Side-chain replacements in a minibinder against a tRNA-specific adenosine deaminase

The target was a gammaproteobacterial tRNA-specific adenosine deaminase, an enzyme that converts adenosine to inosine in tRNA. The binder was a helical protein of 63 residues.

Target sequence: MIAAFEQARNAALIDEVPVGCIIALNDRIISVGSNKCISKSSPIRHAEIEAIEAACTILKNYRLPDTSIYVTLEPCHMCCMAIVNARIENLYFGAKEPKTGAVVSVDNFLDKEFLNHKVNYSGGYMERESSELLKDFFATRRKI

Starting binder sequence: QTYRQMIIQRARDGLATEDDRTVARATREMFRDKVEGGGKYDENRPGVQEALTMIRLVLPDEQ

Computed backbone of the complex, before any changes:
Amino acid sequence: MIAAFEQARNAALIDEVPVGCIIALNDRIISVGSNKCISKSSPIRHAEIEAIEAACTILKNYRLPDTSIYVTLEPCHMCCMAIVNARIENLYFGAKEPKTGAVVSVDNFLDKEFLNHKVNYSGGYMERESSELLKDFFATRRKI
Amino acid sequence: QTYRQMIIQRARDGLATEDDRTVARATREMFRDKVEGGGKYDENRPGVQEALTMIRLVLPDEQ
Repeated sequence: MIAAFEQARNAALIDEVPVGCIIALNDRIISVGSNKCISKSSPIRHAEIEAIEAACTILKNYRLPDTSIYVTLEPCHMCCMAIVNARIENLYFGAKEPKTGAVVSVDNFLDKEFLNHKVNYSGGYMERESSELLKDFFATRRKI
Repeated sequence: QTYRQMIIQRARDGLATEDDRTVARATREMFRDKVEGGGKYDENRPGVQEALTMIRLVLPDEQ
């Protein structure tokens, strides 16, 4: 989680949405992602999507078995489904997202029986630090 | 001590890991994408300077 938080901090330093993500296998960082929706003019380039695509490229596989994904903010439904499709084993997240968080906030999406893959998940990692970073980021930008 | 500072110290000691290089490449890409997307960042901001130092020390031949 520390590396994911550092990417969120770096994003904030350059006025990008401060969400960071890493994917690990065998205690090694396979990939790192950050939100690129603004820089890439894309509604789907969340930190999780960027990390998943990078890891799949590195491993030359559209599935990421036995991996863990670490993200500083609770995933939305889009990213949860991407995690399931990639067959990622474990999800660790930081701050809850009360408006769109699909894991424990607005839904329990990863527990749905229609899913063909079960993701183990846990939240609260560096939760205060991640939440404060996001609050500070949006507070300074809420002028419009 | 930030994770970025830990990476810098390892690089100065000749002990940078492959994980350190993965993080540095991703940070460089983040900053590049910002500029290529038409944005800018303040190179004089101390945290930005530290991140750029990390990238330079960990990836000396990847400029």

The site comprised the target's first helix (I2 to I14), the following loop (D15, E16), a stretch of mostly strand from D27 to S34, and the nearby K36, S39 and K40. All structures and outcomes were computed, and none was tested by experiment. Each round made two replacements in the incumbent, the best design so far, and was judged against it.

Round 1 replaced V with T at position 23 and K with I at position 34, for a large predicted loss. Binder V23 had only grazed the target, whereas K34 had formed a salt bridge with target E16 and hydrogen bonds to the backbone of I14 and D15. Isoleucine can do neither, a plausible cause, although the variant could not be placed reliably on the target.

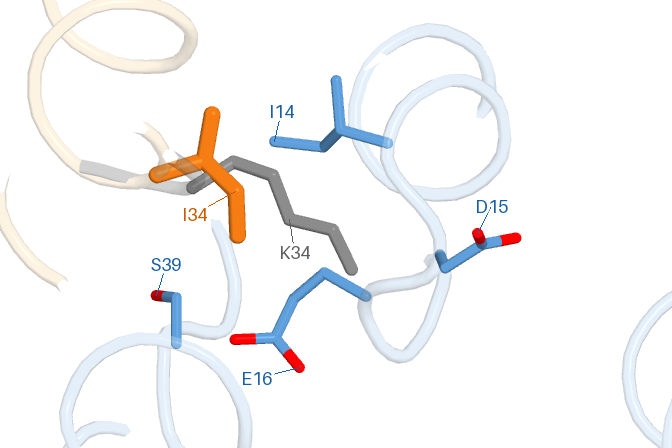
K to I at position 34 near target I14, D15 and E16, with the old side chain gray, the new one orange and target residues blue. These views use one predicted model apiece and draw its polar contacts as dashes; the discussion ignores those that don't recur across predictions.

In round 2, M to Q at position 6 and T to I at position 22 left predicted binding essentially unchanged. Position 6 had no lasting contact in either form. Binder I22 rested against target I29, where threonine had merely skimmed the strand, but the pair brought no net benefit and was not kept.

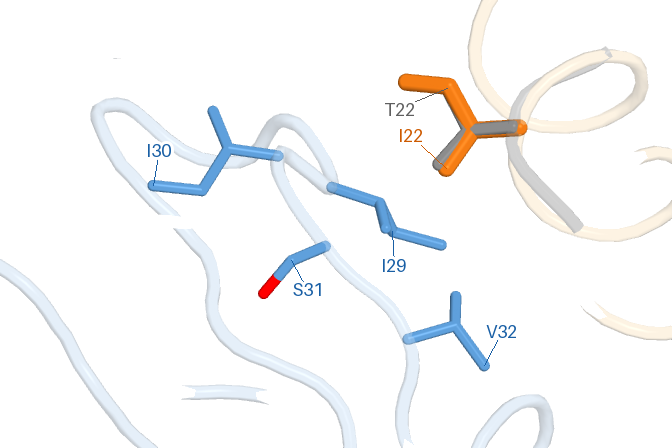
T to I at position 22, beside target I29, I30, S31 and V32.

Round 3, Y to F at position 3 and R to A at position 4, was predicted to be about neutral. Binder F3 covered target I2, A3 and E6 as tyrosine had, suggesting that the hydroxyl was dispensable. Alanine gave up the arginine's salt bridge with target E6 and hydrogen bond to N10, but also removed a positive charge near target R9. These effects may have offset each other, and the incumbent stayed.

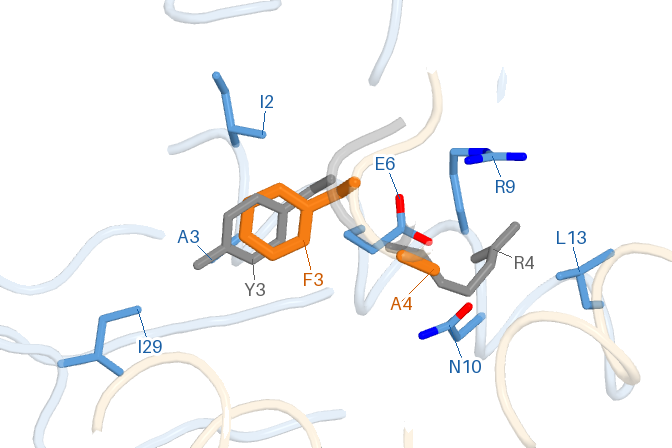
Y to F at position 3 and R to A at position 4, with target I2, A3, E6, R9 and N10.

Round 4 combined M to I at position 30 with K to I at position 34 and was predicted to weaken binding severely. No dependable bound structure emerged. Binder M30 had lain across target Q7, N10, A11 and I14, a surface that a shorter, branched residue might fit poorly, but the loss of K34 could also have been responsible.

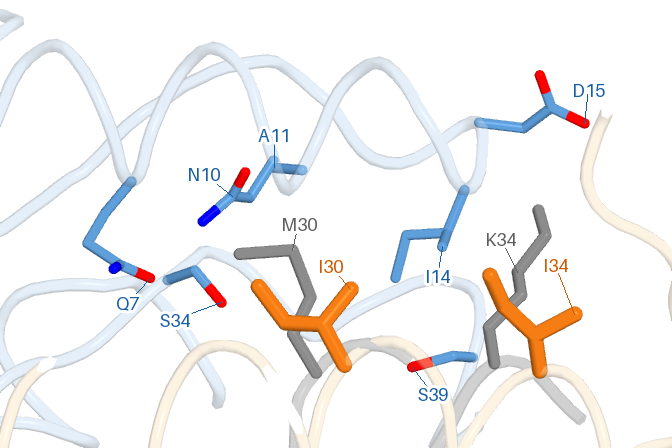
M to I at position 30 and K to I at position 34, near target Q7, N10, A11, I14 and D15.

Round 5 introduced F to M at position 31 and Y to N at position 41, which were predicted to destabilize the complex greatly. Both binder rings had pressed against target I14. The new model was too uncertain to assign contacts, but removing both rings probably left that hydrophobic residue poorly covered.

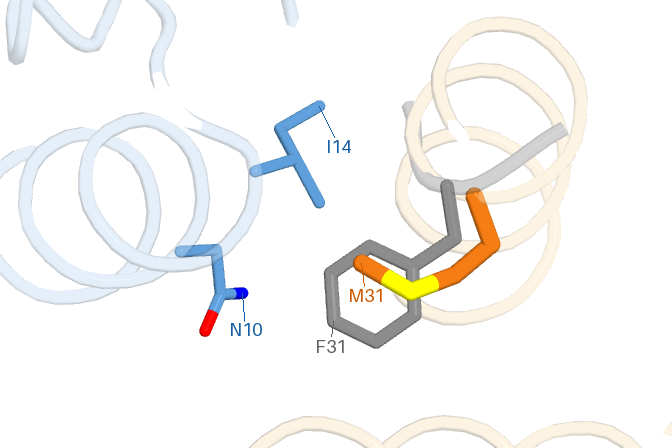
F to M at position 31, near target N10 and I14.

In round 6, T to W at position 27 and G to N at position 37 were predicted to impair binding. Binder T27 had hydrogen-bonded to target Q7, and G37 had sat just within reach of target S39. Either larger side chain might have crowded the interface, though the variant's placement was too doubtful to show this.

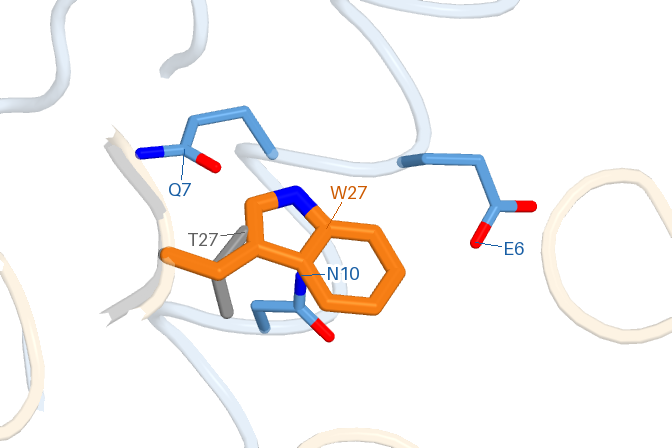
T to W at position 27, beside target E6, Q7 and N10.

Round 7 changed R to N at position 4 and V to F at position 23, and was predicted to boost binding greatly. Binder N4 hydrogen-bonded to target E6 and N10 without placing a positive charge beside R9. F23 lay against target A3, E6, Q7 and V32, apparently filling a space between helix and strand that valine had left open. Binder M30 lost contact with target Q7, and binder E50 approached the like-charged E6. Either replacement or both could have produced the gain, and both entered the incumbent.

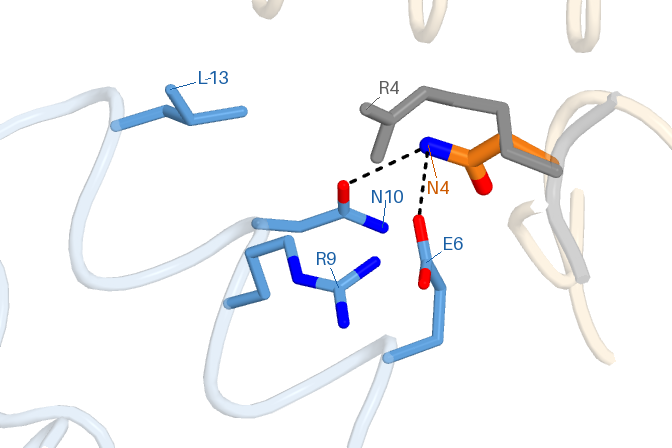
R to N at position 4, with target E6, R9, N10 and L13.

Round 8, N to H at position 4 and D to L at position 33, gave a large predicted loss. Histidine preserved the hydrogen bonds to target E6 and N10. Leucine still touched target K36 and K40 but could not form the aspartate's salt bridges, making lost charge pairing the likelier explanation. Binder E29 also lost its bridge to K36, and binder T27 its packing against N10.

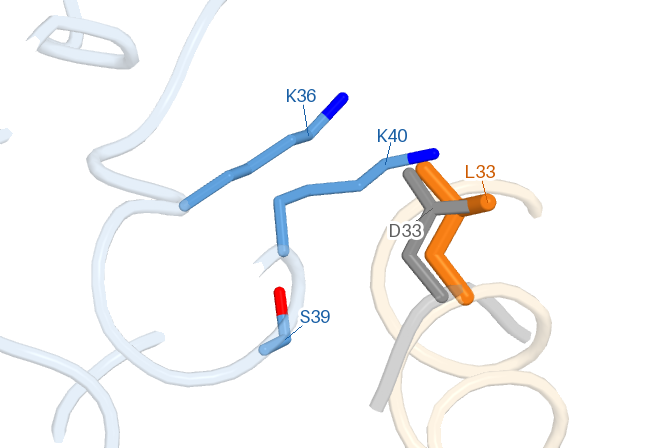
D to L at position 33, facing target K36, S39 and K40.

In round 9, D to L at position 19 and G to P at position 37 were predicted to diminish binding sharply. Binder D19 had contacted target R28 and I29 and hydrogen-bonded to the I29 backbone, a bond unavailable to a leucine side chain. Proline may also have distorted the binder's second helix. With no trustworthy complex to inspect, both explanations remained tentative.

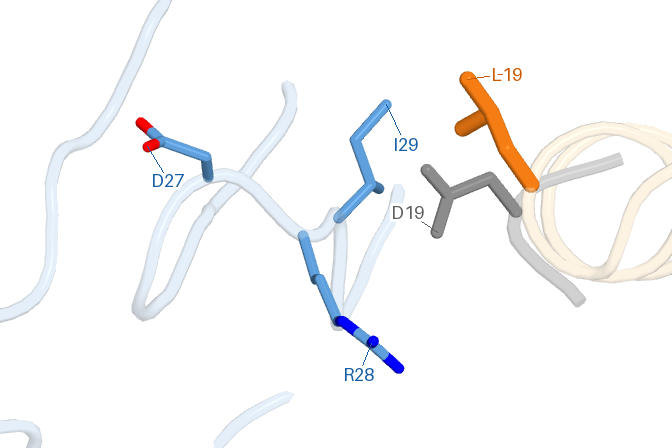
D to L at position 19, near target D27, R28 and I29.

Round 10 made F to V at position 23 and K to L at position 34, and predicted binding fell steeply. The variant found no well-defined position on the target. It lacked both the ring that had spanned target A3, E6, Q7 and V32 and the amine that had engaged the I14 to E16 segment, so the two costs could not be separated.

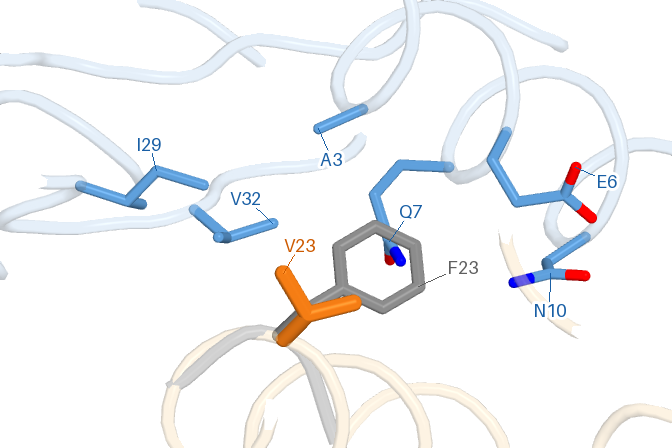
F to V at position 23, among target A3, E6, Q7 and V32.

Round 11 replaced T with V at position 22 and E with D at position 29, for a predicted gain. Valine, shaped like threonine but nonpolar, settled against target I29 and S31. The shorter binder D29 scarcely reached target K36 and lost the glutamate's salt bridge. Closer packing may have contributed, but isoleucine had also contacted I29 in round 2 without a net gain, so the cause was uncertain. Both replacements were carried forward.

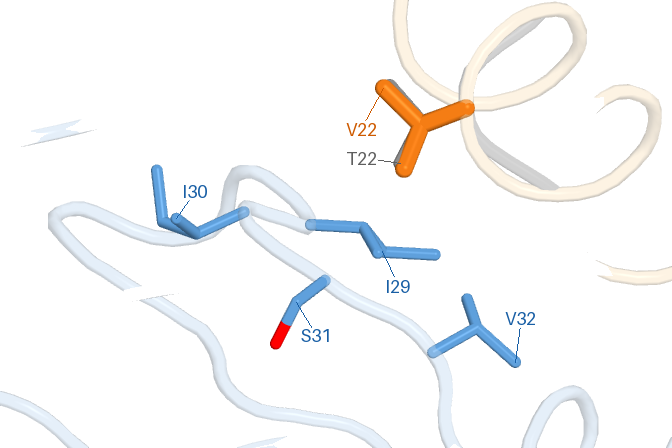
T to V at position 22, against target I29, I30, S31 and V32.

In round 12, A to G at position 26 and Y to L at position 41 were predicted to weaken binding greatly. Glycine made a backbone hydrogen bond to target Q7 but lacked the methyl group that had touched V32, and it generally makes helices less stable. Binder L41 still met target I14, while binder K34 lost its bond to the D15 backbone. A looser fit may have outweighed a new contact between binder M30 and target S34.

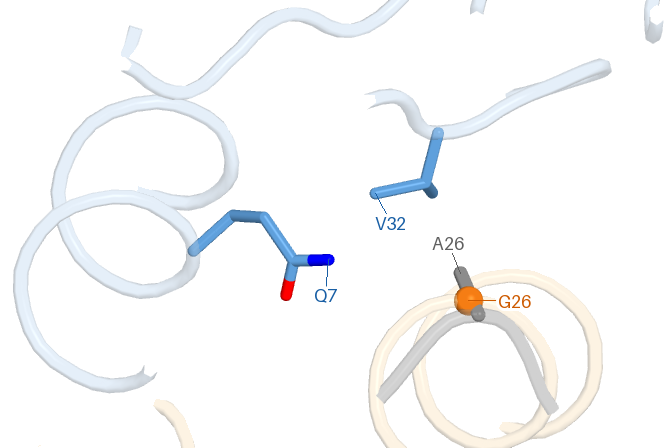
A to G at position 26, near target Q7 and V32.

Round 13, T to S at both positions 2 and 27, was predicted to diminish binding. Position 2 remained at the fringe of target E6 and R9. Binder S27 kept the hydrogen bond to target Q7 but no longer packed against N10, and binder V48 lost contact with target L13. The methyl group of T27 may therefore have been useful alongside its hydroxyl.

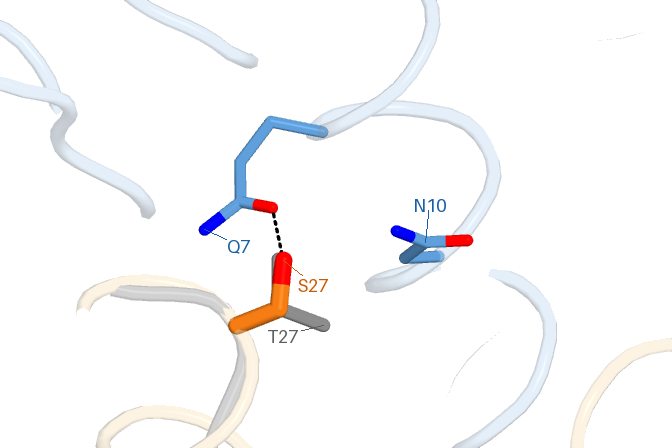
T to S at position 27, with target Q7 and N10.

Round 14 paired F to E at position 23 with V to S at position 48 and was predicted to destabilize the complex severely. No credible binding arrangement was obtained. Glutamate would have put a negative charge beside target E6 in place of a well-packed ring, and serine would have offered target L13 less nonpolar surface than valine.

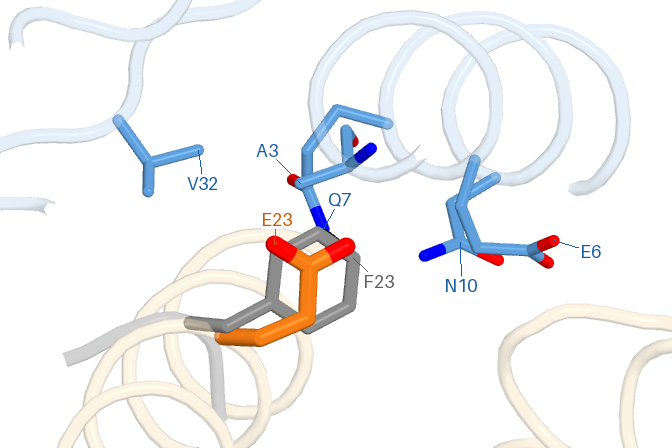
F to E at position 23, near target A3, E6, Q7 and V32.

In round 15, M to Q at position 6 and R to S at position 45 were predicted to strengthen binding. Neither new residue had a persistent target contact, and the arginine's packing and backbone hydrogen bond at target L13 disappeared. Binder N4 gained a backbone hydrogen bond to target E6, while binder D19 lost contact with R28. These shifts did not clearly explain the gain. Both replacements joined the incumbent.

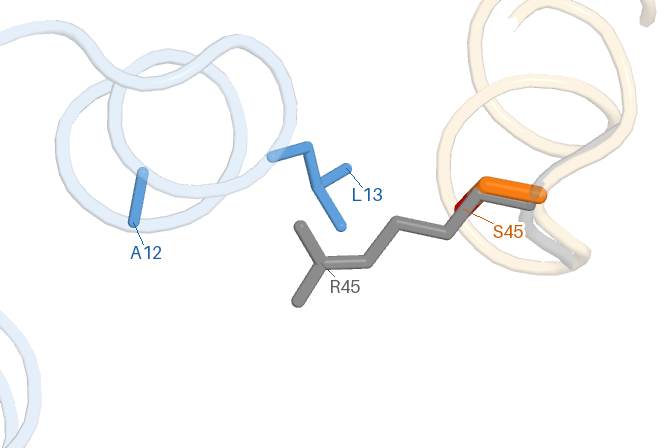
R to S at position 45, near target A12 and L13.

Round 16 changed D to K at position 19 and D to E at position 33, with a large predicted loss. Binder K19 hydrogen-bonded to the backbone of target D27 instead of I29 and brought a positive residue against R28. The longer E33 kept the salt bridge to target K36 but not to K40, suggesting that length mattered as well as charge. Binder N4 also lost its backbone bond to E6.

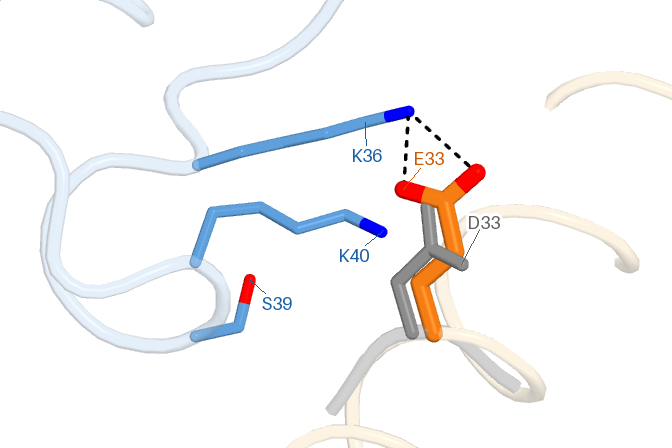
D to E at position 33, facing target K36, S39 and K40.

Round 17, N to D at position 4 and M to L at position 30, was predicted to impair binding greatly. Binder D4 lost the hydrogen bonds to target E6 and N10 and set a negative charge beside E6. L30 touched target N10, A11, I14 and S34 as methionine had, although binder V48 lost contact with L13. The contacts pointed more toward position 4, without clearing the leucine.

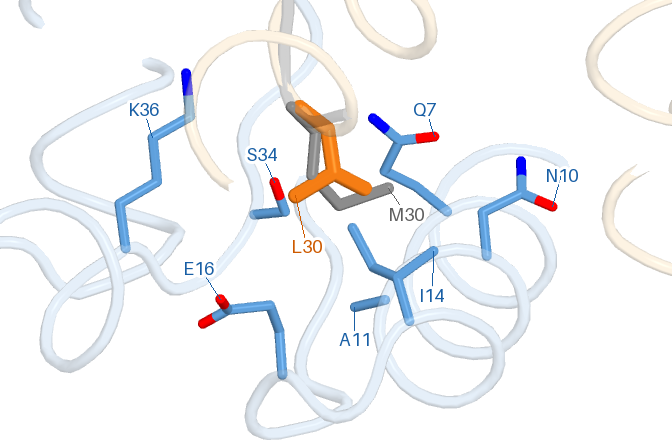
M to L at position 30, against target N10, A11, I14 and S34.

The best design was that of round 15, which carried N4, Q6, V22, F23, D29 and S45. It was predicted to bind far better than the starting design, and its interface was modelled with confidence.

Final binder sequence: QTYNQQIIQRARDGLATEDDRVFARATRDMFRDKVEGGGKYDENSPGVQEALTMIRLVLPDEQ

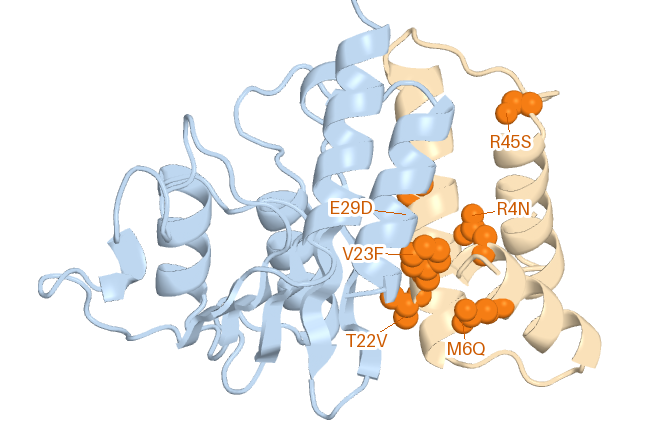
The final complex, with the target pale blue, the binder pale orange and side chains that differ from the start as orange spheres.

With the caveat that replacements were always tested in pairs, the predictions favored a nonpolar center edged by well-matched polar groups. The center had an aromatic ring at binder position 23 between target A3, Q7 and V32, with small nonpolar residues at 22 and 26 against the strand. Binder M30, F31 and Y41 surrounded target I14, V48 met L13, and either Y or F at position 3 covered the start of the target's first helix.

The preferred polar residues were a neutral hydrogen-bonding side chain at binder position 4 for target E6 and N10, threonine at 27 for Q7, aspartate at 19 for the I29 backbone, aspartate at 33 for K36 and K40, and lysine at 34 for E16 and the adjoining backbone. The salt bridge from position 29 and the contacts of R45 appeared dispensable. The predictions argued against acidic residues at 4 or 23 near target E6, hydrophobic substitutes at 19, 33 or 34, a longer acid at 33, and larger side chains at 37. They also disfavored trimming the nonpolar contacts or changing the size of T27.